# Substitutions in a minibinder against a bacterial four helix bundle protein

The starting design is a 63-residue minibinder whose three helices and connecting loops lie against a bacterial four helix bundle protein.

Target sequence: MITSFKYLKVWERADQLAHKIFDMTEAFPKVYLYDLVSQLRRAALSIPTNIAEGCASVHSSEFLQFLNIARRSLSETQYLVGFAFRRQLIQQAELLELESLFIEISKMLNSLMASIRRKKRPLSSLPLTTQHLTLPPG

Starting design: MTESERIIKEARKTLRPILKRASGVEDPDELSELMKLNFVEDVTDPEEFVSFVLWFYHISLLN

The binder's second helix ends against target Lys107 to Ser115, and the loop that follows runs alongside target Tyr7, Leu8 and Lys9. Its third helix stretches from target Tyr7 toward Phe63, while its first helix meets the target's C-terminal tail. All structures here are modeled, and the effects on binding are estimates that no experiment has tested.

Each trial is compared with the parent, meaning the best design so far.

## Trial 1: S23T and N38H

With S23T and N38H, predicted affinity is higher, and this variant becomes the parent. At the end of the second helix, His38 keeps the asparagine's hydrogen bonds to target Ser115 and the Lys9 backbone, and still touches target Leu112. It gives up a hydrogen bond to target Ser111 but now rests against both serines, which may suit a broad, polar ring. In the first helix, Thr23 loses the serine's bond to target Arg118. The binder also shifts, and neither substitution can be credited alone.

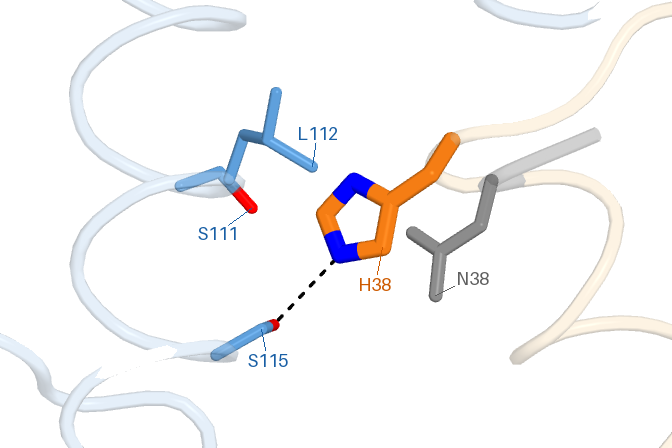
N38H beside target Ser111, Leu112 and Ser115, with the old side chain in gray overlaid on the new pose, the new one in orange and target residues in blue. These views use one predicted model apiece and draw its polar contacts as dashes; the text goes by what most predictions agree on, which may be fewer bonds.

## Trial 2: F39W and E41L

Together, F39W and E41L are predicted to diminish binding sharply. In the parent's loop, Phe39 touches target Leu8 and Glu41 forms a salt bridge with target Lys9. The variant cannot be placed reliably, so its contacts are unknown. Leucine cannot pair with a charge and tryptophan may be too bulky, so either could contribute.

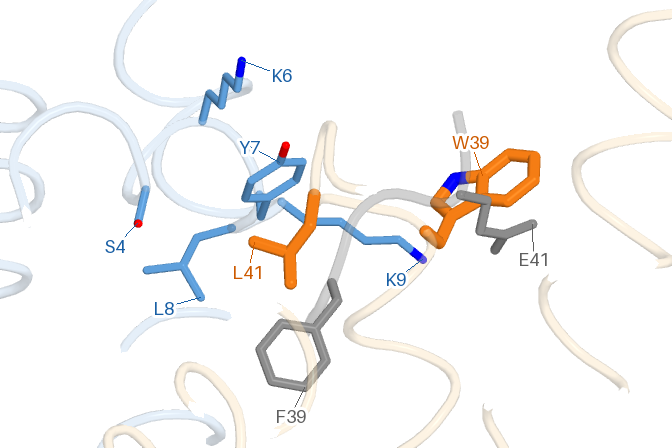
F39W and E41L overlaid on the parent's pose, near target Tyr7, Leu8 and Lys9.

## Trial 3: F56L

F56L leaves predicted affinity about the same and is not kept. Phe56, in the third helix, contacts target Phe63, Leu112 and Ile116. In a shifted pose, leucine still reaches Phe63 and Ile116, suggesting that this hydrophobic patch does not require an aromatic partner.

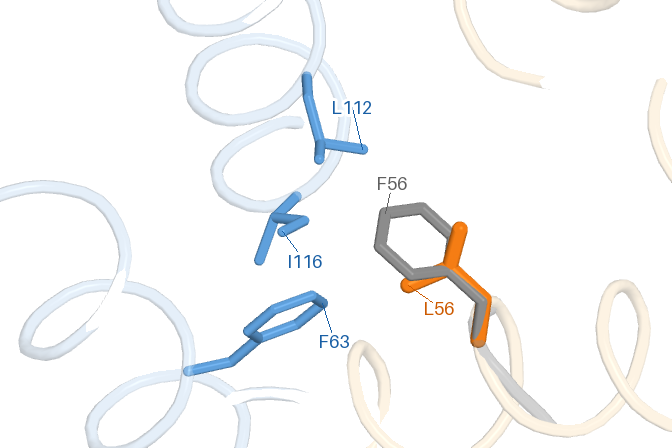
F56L with target Phe63, Leu112 and Ile116, the parent overlaid on the new pose.

## Trial 4: H38A

Predicted affinity is much lower with H38A. The parent's histidine lies against target Ser111, Leu112 and Ser115, hydrogen bonding to the last, whereas the variant has no dependable binding arrangement. Alanine could in principle keep the backbone bond to target Lys9, so the loss probably reflects the missing ring and its polar contact.

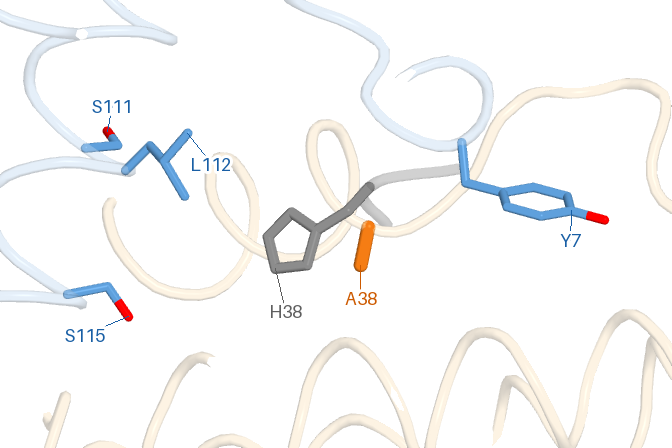
H38A among target Tyr7, Ser111, Leu112 and Ser115.

## Trial 5: E48D and F52D

Combining E48D with F52D greatly lowers predicted affinity and leaves the binder's placement uncertain. Both sit in the third helix, where Glu48 pairs with target Lys6 and hydrogen bonds to Tyr7, and Phe52 covers target Ser4, Tyr7, Leu8 and Cys55. Replacing a packed ring with a charge is the harsher change chemically, although this trial cannot separate the two.

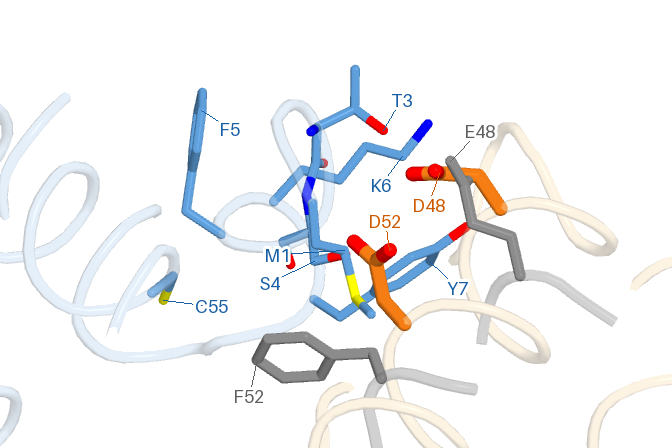
E48D and F52D overlaid on the parent's pose, near target Ser4, Lys6, Tyr7 and Cys55.

## Trial 6: F49L

F49L is predicted to diminish binding. This third-helix position touches target Tyr7 with either side chain, but the binder moves and its Glu41 loses the salt bridge to target Lys9. A flat ring may fit against the tyrosine better than a branched chain does.

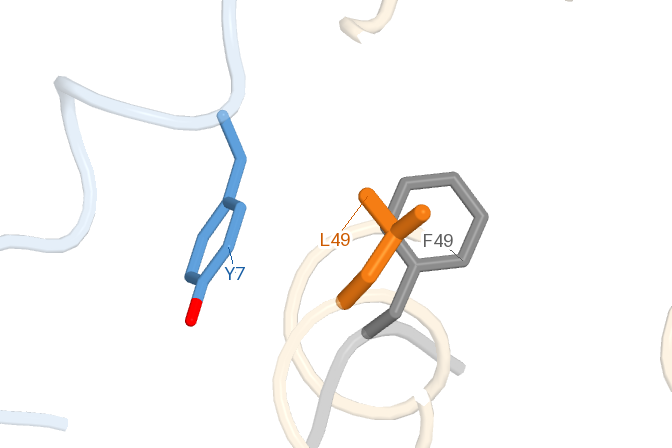
F49L beside target Tyr7, the parent overlaid on the new pose.

## Trial 7: K36P and F52V

The pair K36P and F52V gives much lower predicted affinity, with no trustworthy pose to inspect. In the parent, the backbone of Lys36 hydrogen bonds to target Lys9, and proline could distort this part of the second helix. Valine is also much shorter than Phe52 and may leave a gap beside target Tyr7 and Leu8. Either effect could be responsible.

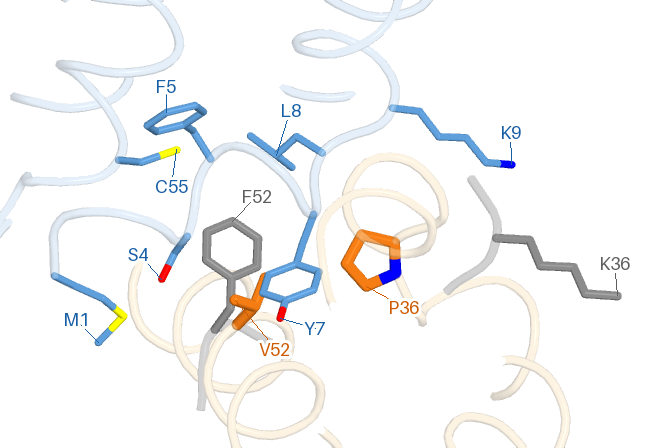
K36P and F52V overlaid on the parent's pose, near target Tyr7, Leu8, Lys9 and Cys55.

## Trial 8: L61F

L61F makes little difference to predicted affinity, so the parent stays. Near the end of the third helix, leucine touches target Lys120, while phenylalanine meets target Pro122 in a shifted pose. One contact with the tail appears to replace another of similar value.

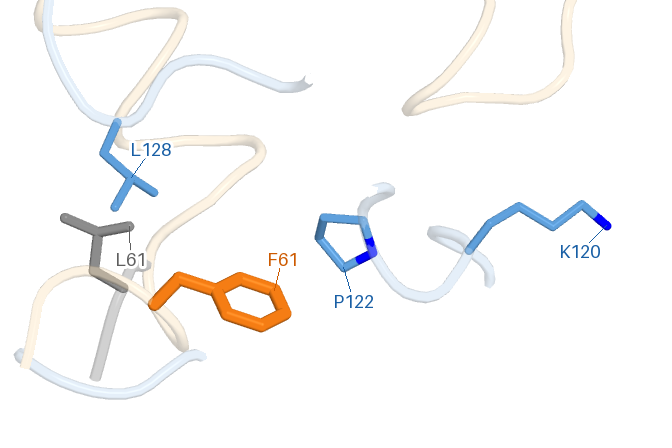
L61F near target Lys120, Pro122 and Leu128.

## Trial 9: V43K

Predicted affinity falls steeply with V43K. The parent's loop valine sits against target Tyr7, but lysine finds no lasting partner. The binder shifts, bringing its Asp42 against the tyrosine and breaking the salt bridge from its Glu41 to target Lys9. A compact nonpolar group seems to suit this site better than a long, charged one.

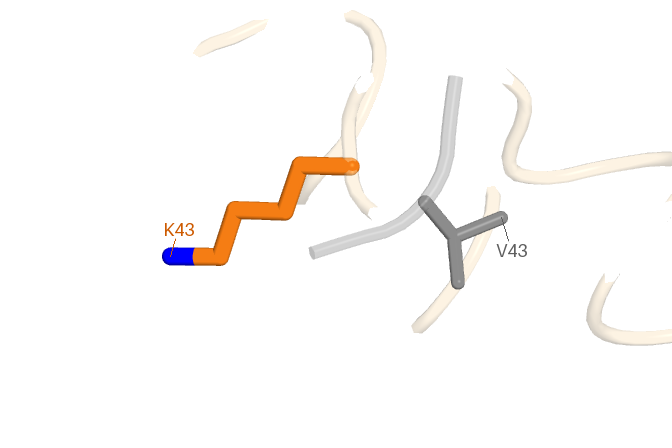
V43K with the parent overlaid on the new pose and no target residue close enough to draw.

## Trial 10: E48D

On its own, E48D leaves predicted affinity essentially unchanged and is not carried forward. The shorter aspartate loses the salt bridge to target Lys6 but still touches and hydrogen bonds to target Tyr7. That bridge therefore looks dispensable, and F52D becomes the likelier cause of the loss in trial 5.

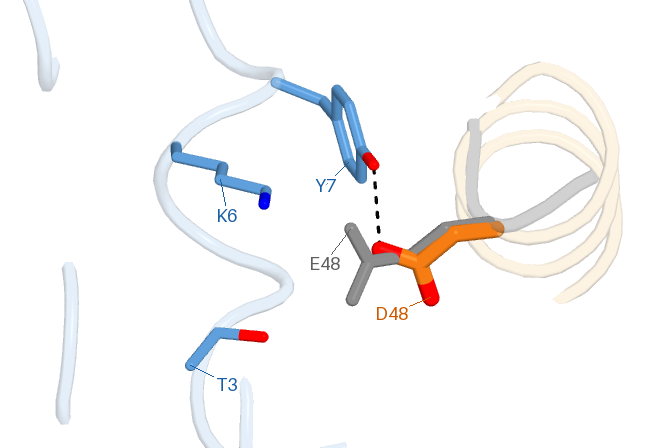
E48D with target Thr3, Lys6 and Tyr7, the parent overlaid on the new pose.

## Trial 11: H58W and S60T

H58W and S60T together are predicted to boost binding, and both enter the parent. In the third helix, His58 has no stable contact, whereas tryptophan reaches target Val58. Binder Ser60 only grazes target Ile116, whereas threonine, with its extra methyl group, lies against both Ile116 and Phe63. Added nonpolar contact plausibly helps, though the pose also moves and each substitution's share is unknown.

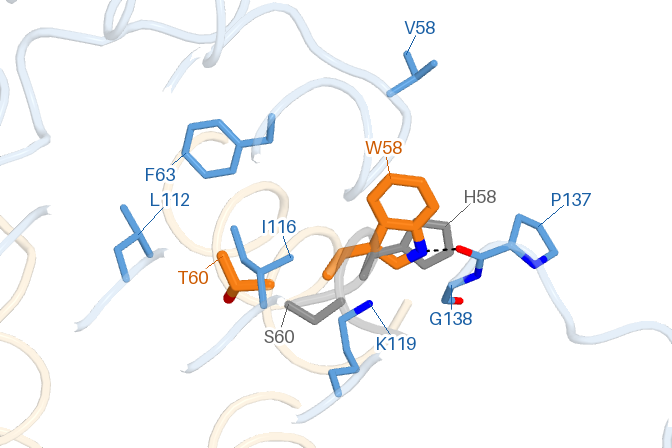
H58W and S60T near target Val58, Phe63, Ile116 and Pro137.

## Trial 12: P17A

Predicted affinity is much higher with P17A, which is carried forward. Proline makes no persistent target contact and alanine only brushes target Leu123, so direct contact explains little. Proline lacks the amide hydrogen needed for helical hydrogen bonding, and replacing it may let the first helix settle better against the tail. In the shifted pose, binder Thr14 meets target Pro127, and binder Arg21 hydrogen bonds to the backbone of target Arg121 and Pro122.

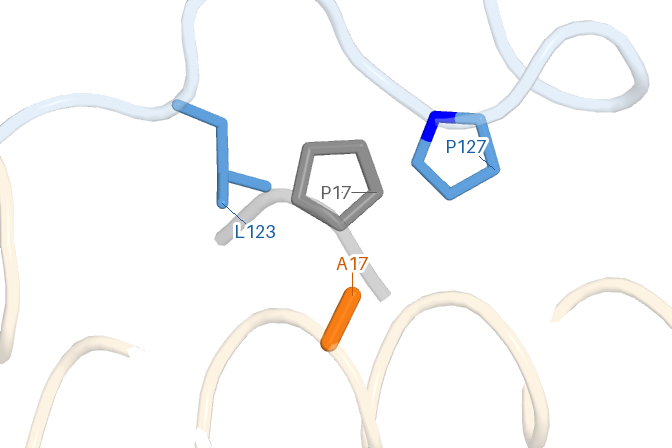
P17A with target Leu123 and Pro127, the earlier binder overlaid on the new pose.

## Trial 13: L37R and F52M

With L37R and F52M, predicted affinity holds roughly level, and neither is retained. In the second helix, Leu37 contacts target Lys107 and Met108, while arginine lies against target Ser111 instead. Met52 keeps the phenylalanine's contacts with target Ser4 and Tyr7 but loses Leu8. Being long and nonpolar, methionine may fill this space in a way that aspartate and valine cannot.

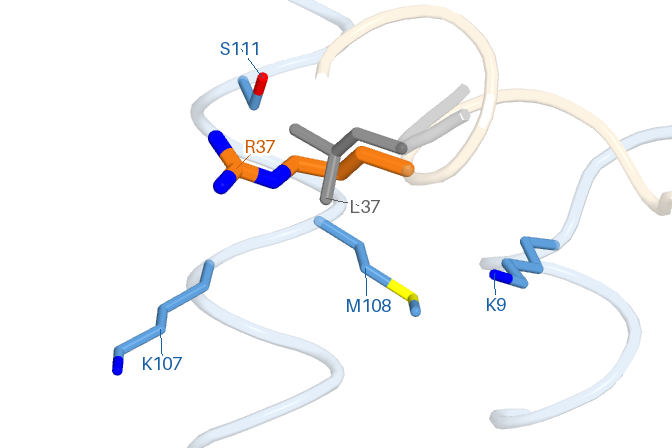
L37R near target Lys9, Lys107, Met108 and Ser111.

## Trial 14: V50Y

V50Y has no clear effect on predicted binding, and the parent stands. Valine in the third helix touches target Leu133. Tyrosine keeps that contact, adds target His132 and hydrogen bonds to the backbone of target Thr129. Meanwhile binder Arg21 loses its bond to target Arg121, which may offset the gains.

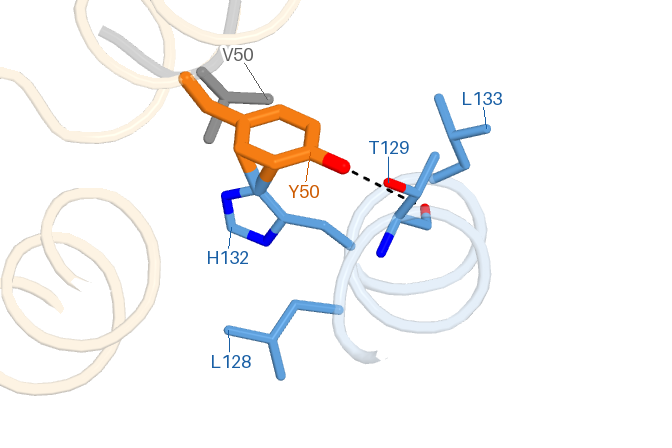
V50Y beside target Leu128, Thr129, His132 and Leu133.

## Trial 15: E48D

Made in the present parent, E48D again yields about the same predicted affinity and is not kept. Aspartate gives up the glutamate's contacts with target Thr3 while preserving those with Tyr7 and, this time, the salt bridge to Lys6. Both acids reach the tyrosine in both backgrounds, which may explain the tolerance.

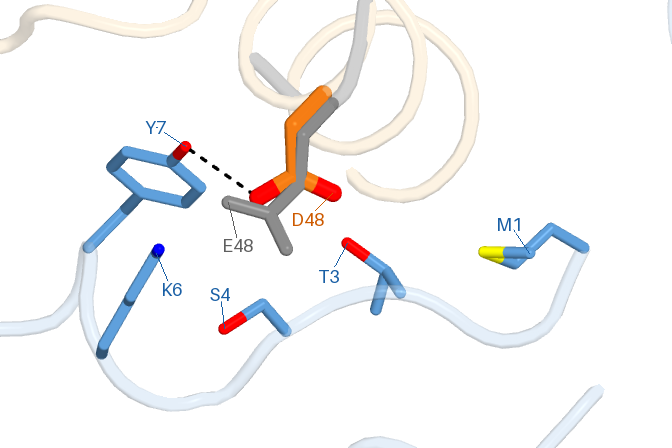
E48D near target Thr3, Ser4, Lys6 and Tyr7.

## Trial 16: A11N and L37W

A large drop in predicted affinity follows A11N and L37W. Binder position 11 has no consistent target contact before or after, and Trp37 touches target Lys107 and Met108 just as leucine does, so these contacts do not explain the result. The binder shifts, however, and its Thr14 and Arg21 lose the tail contacts gained in trial 12. Asparagine may weaken the first helix, or the bulky tryptophan may displace the binder.

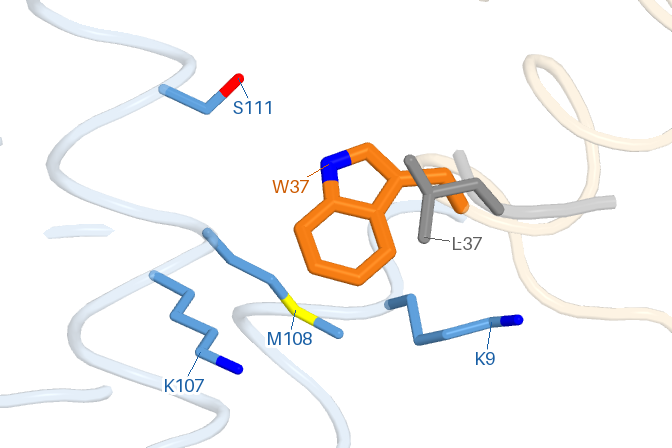
L37W with target Lys107, Met108 and Ser111, the parent overlaid on the new pose.

## Trial 17: N63G

N63G is about neutral for predicted affinity and is not adopted. The binder's C-terminal asparagine hydrogen bonds to target His59 through its side chain and to target Ser60 through its backbone. Glycine keeps only the backbone bonds, suggesting that the side chain adds little.

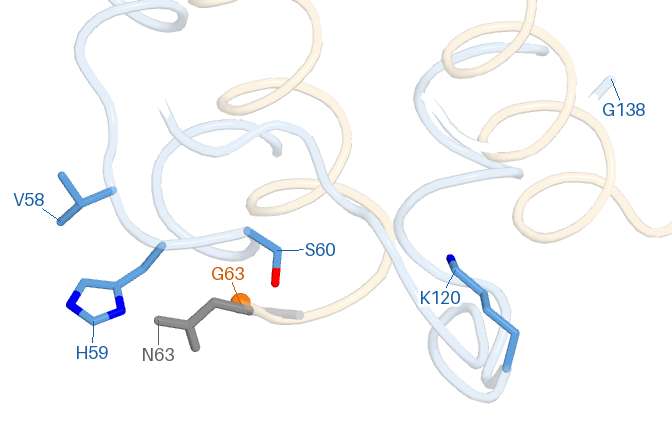
N63G near target Val58, His59 and Ser60.

## Trial 18: F39Y and W58A

Predicted affinity stays near the parent's with F39Y and W58A, and neither is kept. Tyr39 touches target Leu8 as phenylalanine does. Ala58 loses all of the tryptophan's contacts, with target Val58 and Pro136 to Gly138. Those contacts may be worth less than they appear, or there may be compensation, such as the regained hydrogen bond from binder His38 to target Ser115.

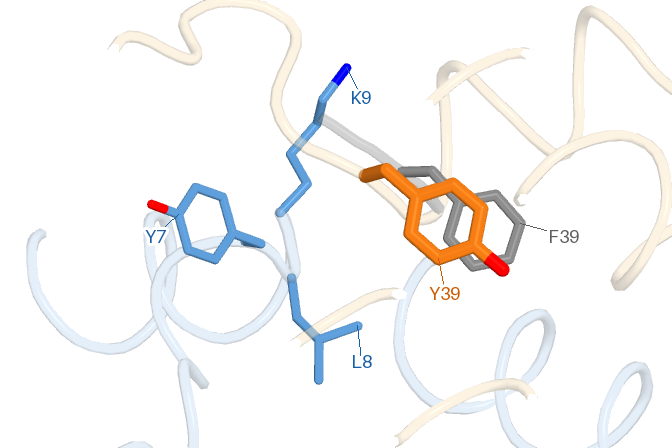
F39Y beside target Tyr7, Leu8 and Lys9.

## Trial 19: F39N and L54S

F39N with L54S is predicted to diminish binding greatly. Asn39 loses the ring's contact with target Leu8 and only skims Tyr7 and Lys9, while binder Val40 loses its backbone bond to target Tyr7. In the third helix, Ser54 still touches target Leu133 and adds a hydrogen bond to the backbone of target Thr134. The contacts point toward a loosened loop, but a cost from L54S cannot be excluded.

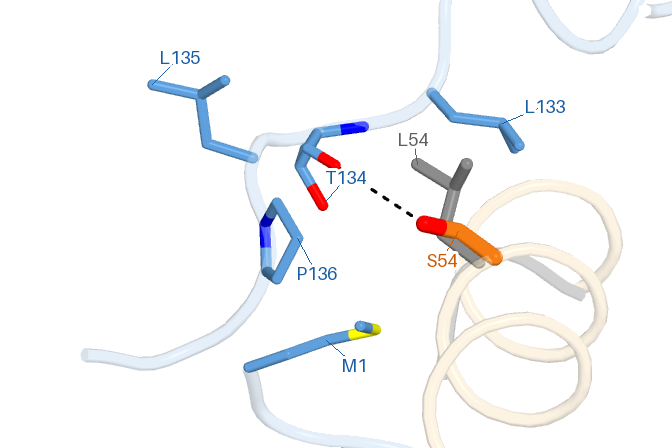
L54S near target Leu133, Thr134, Leu135 and Pro136.

## The resulting design: P17A, S23T, N38H, H58W and S60T

The best design is the one from trial 12. Its interface is modeled with confidence, and its predicted affinity is much higher than that of the starting design.

Final design: MTESERIIKEARKTLRAILKRATGVEDPDELSELMKLHFVEDVTDPEEFVSFVLWFYWITLLN

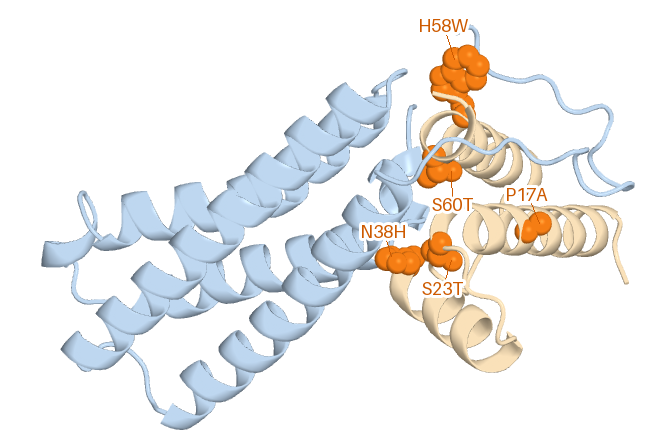
The whole final complex, with the target in pale blue, the binder in pale orange and side chains that differ from the start as orange spheres.

## What this target wants from a binder

The predictions favor a close, largely nonpolar fit around target Tyr7 and Leu8. On the binder, that means phenylalanine or tyrosine at 39, a compact hydrophobic residue at 43, phenylalanine at 49 and a large nonpolar side chain at 52. Either acid serves at 48, and the backbone at 38 and 40 should stay paired with target Lys9 and Tyr7.

Against target Ser111 to Ser115, histidine is favored at binder position 38, and the neighboring hydrophobic patch accepts phenylalanine or leucine at 56. Alanine in place of proline at 17 gives the clearest single gain, probably by helping the first helix engage the target's tail. Binder Trp58 and Thr60 are favored as a pair, although the tryptophan appears replaceable. Positions 50, 61 and 63 tolerate the substitutions tried without benefiting.

The predictions argue against alanine at binder position 38, lysine at 43, leucine at 49 and, most likely, aspartate at 52. They also disfavor F39W with E41L, K36P with F52V, A11N with L37W, and F39N with L54S, though the cost within each pair remains unassigned.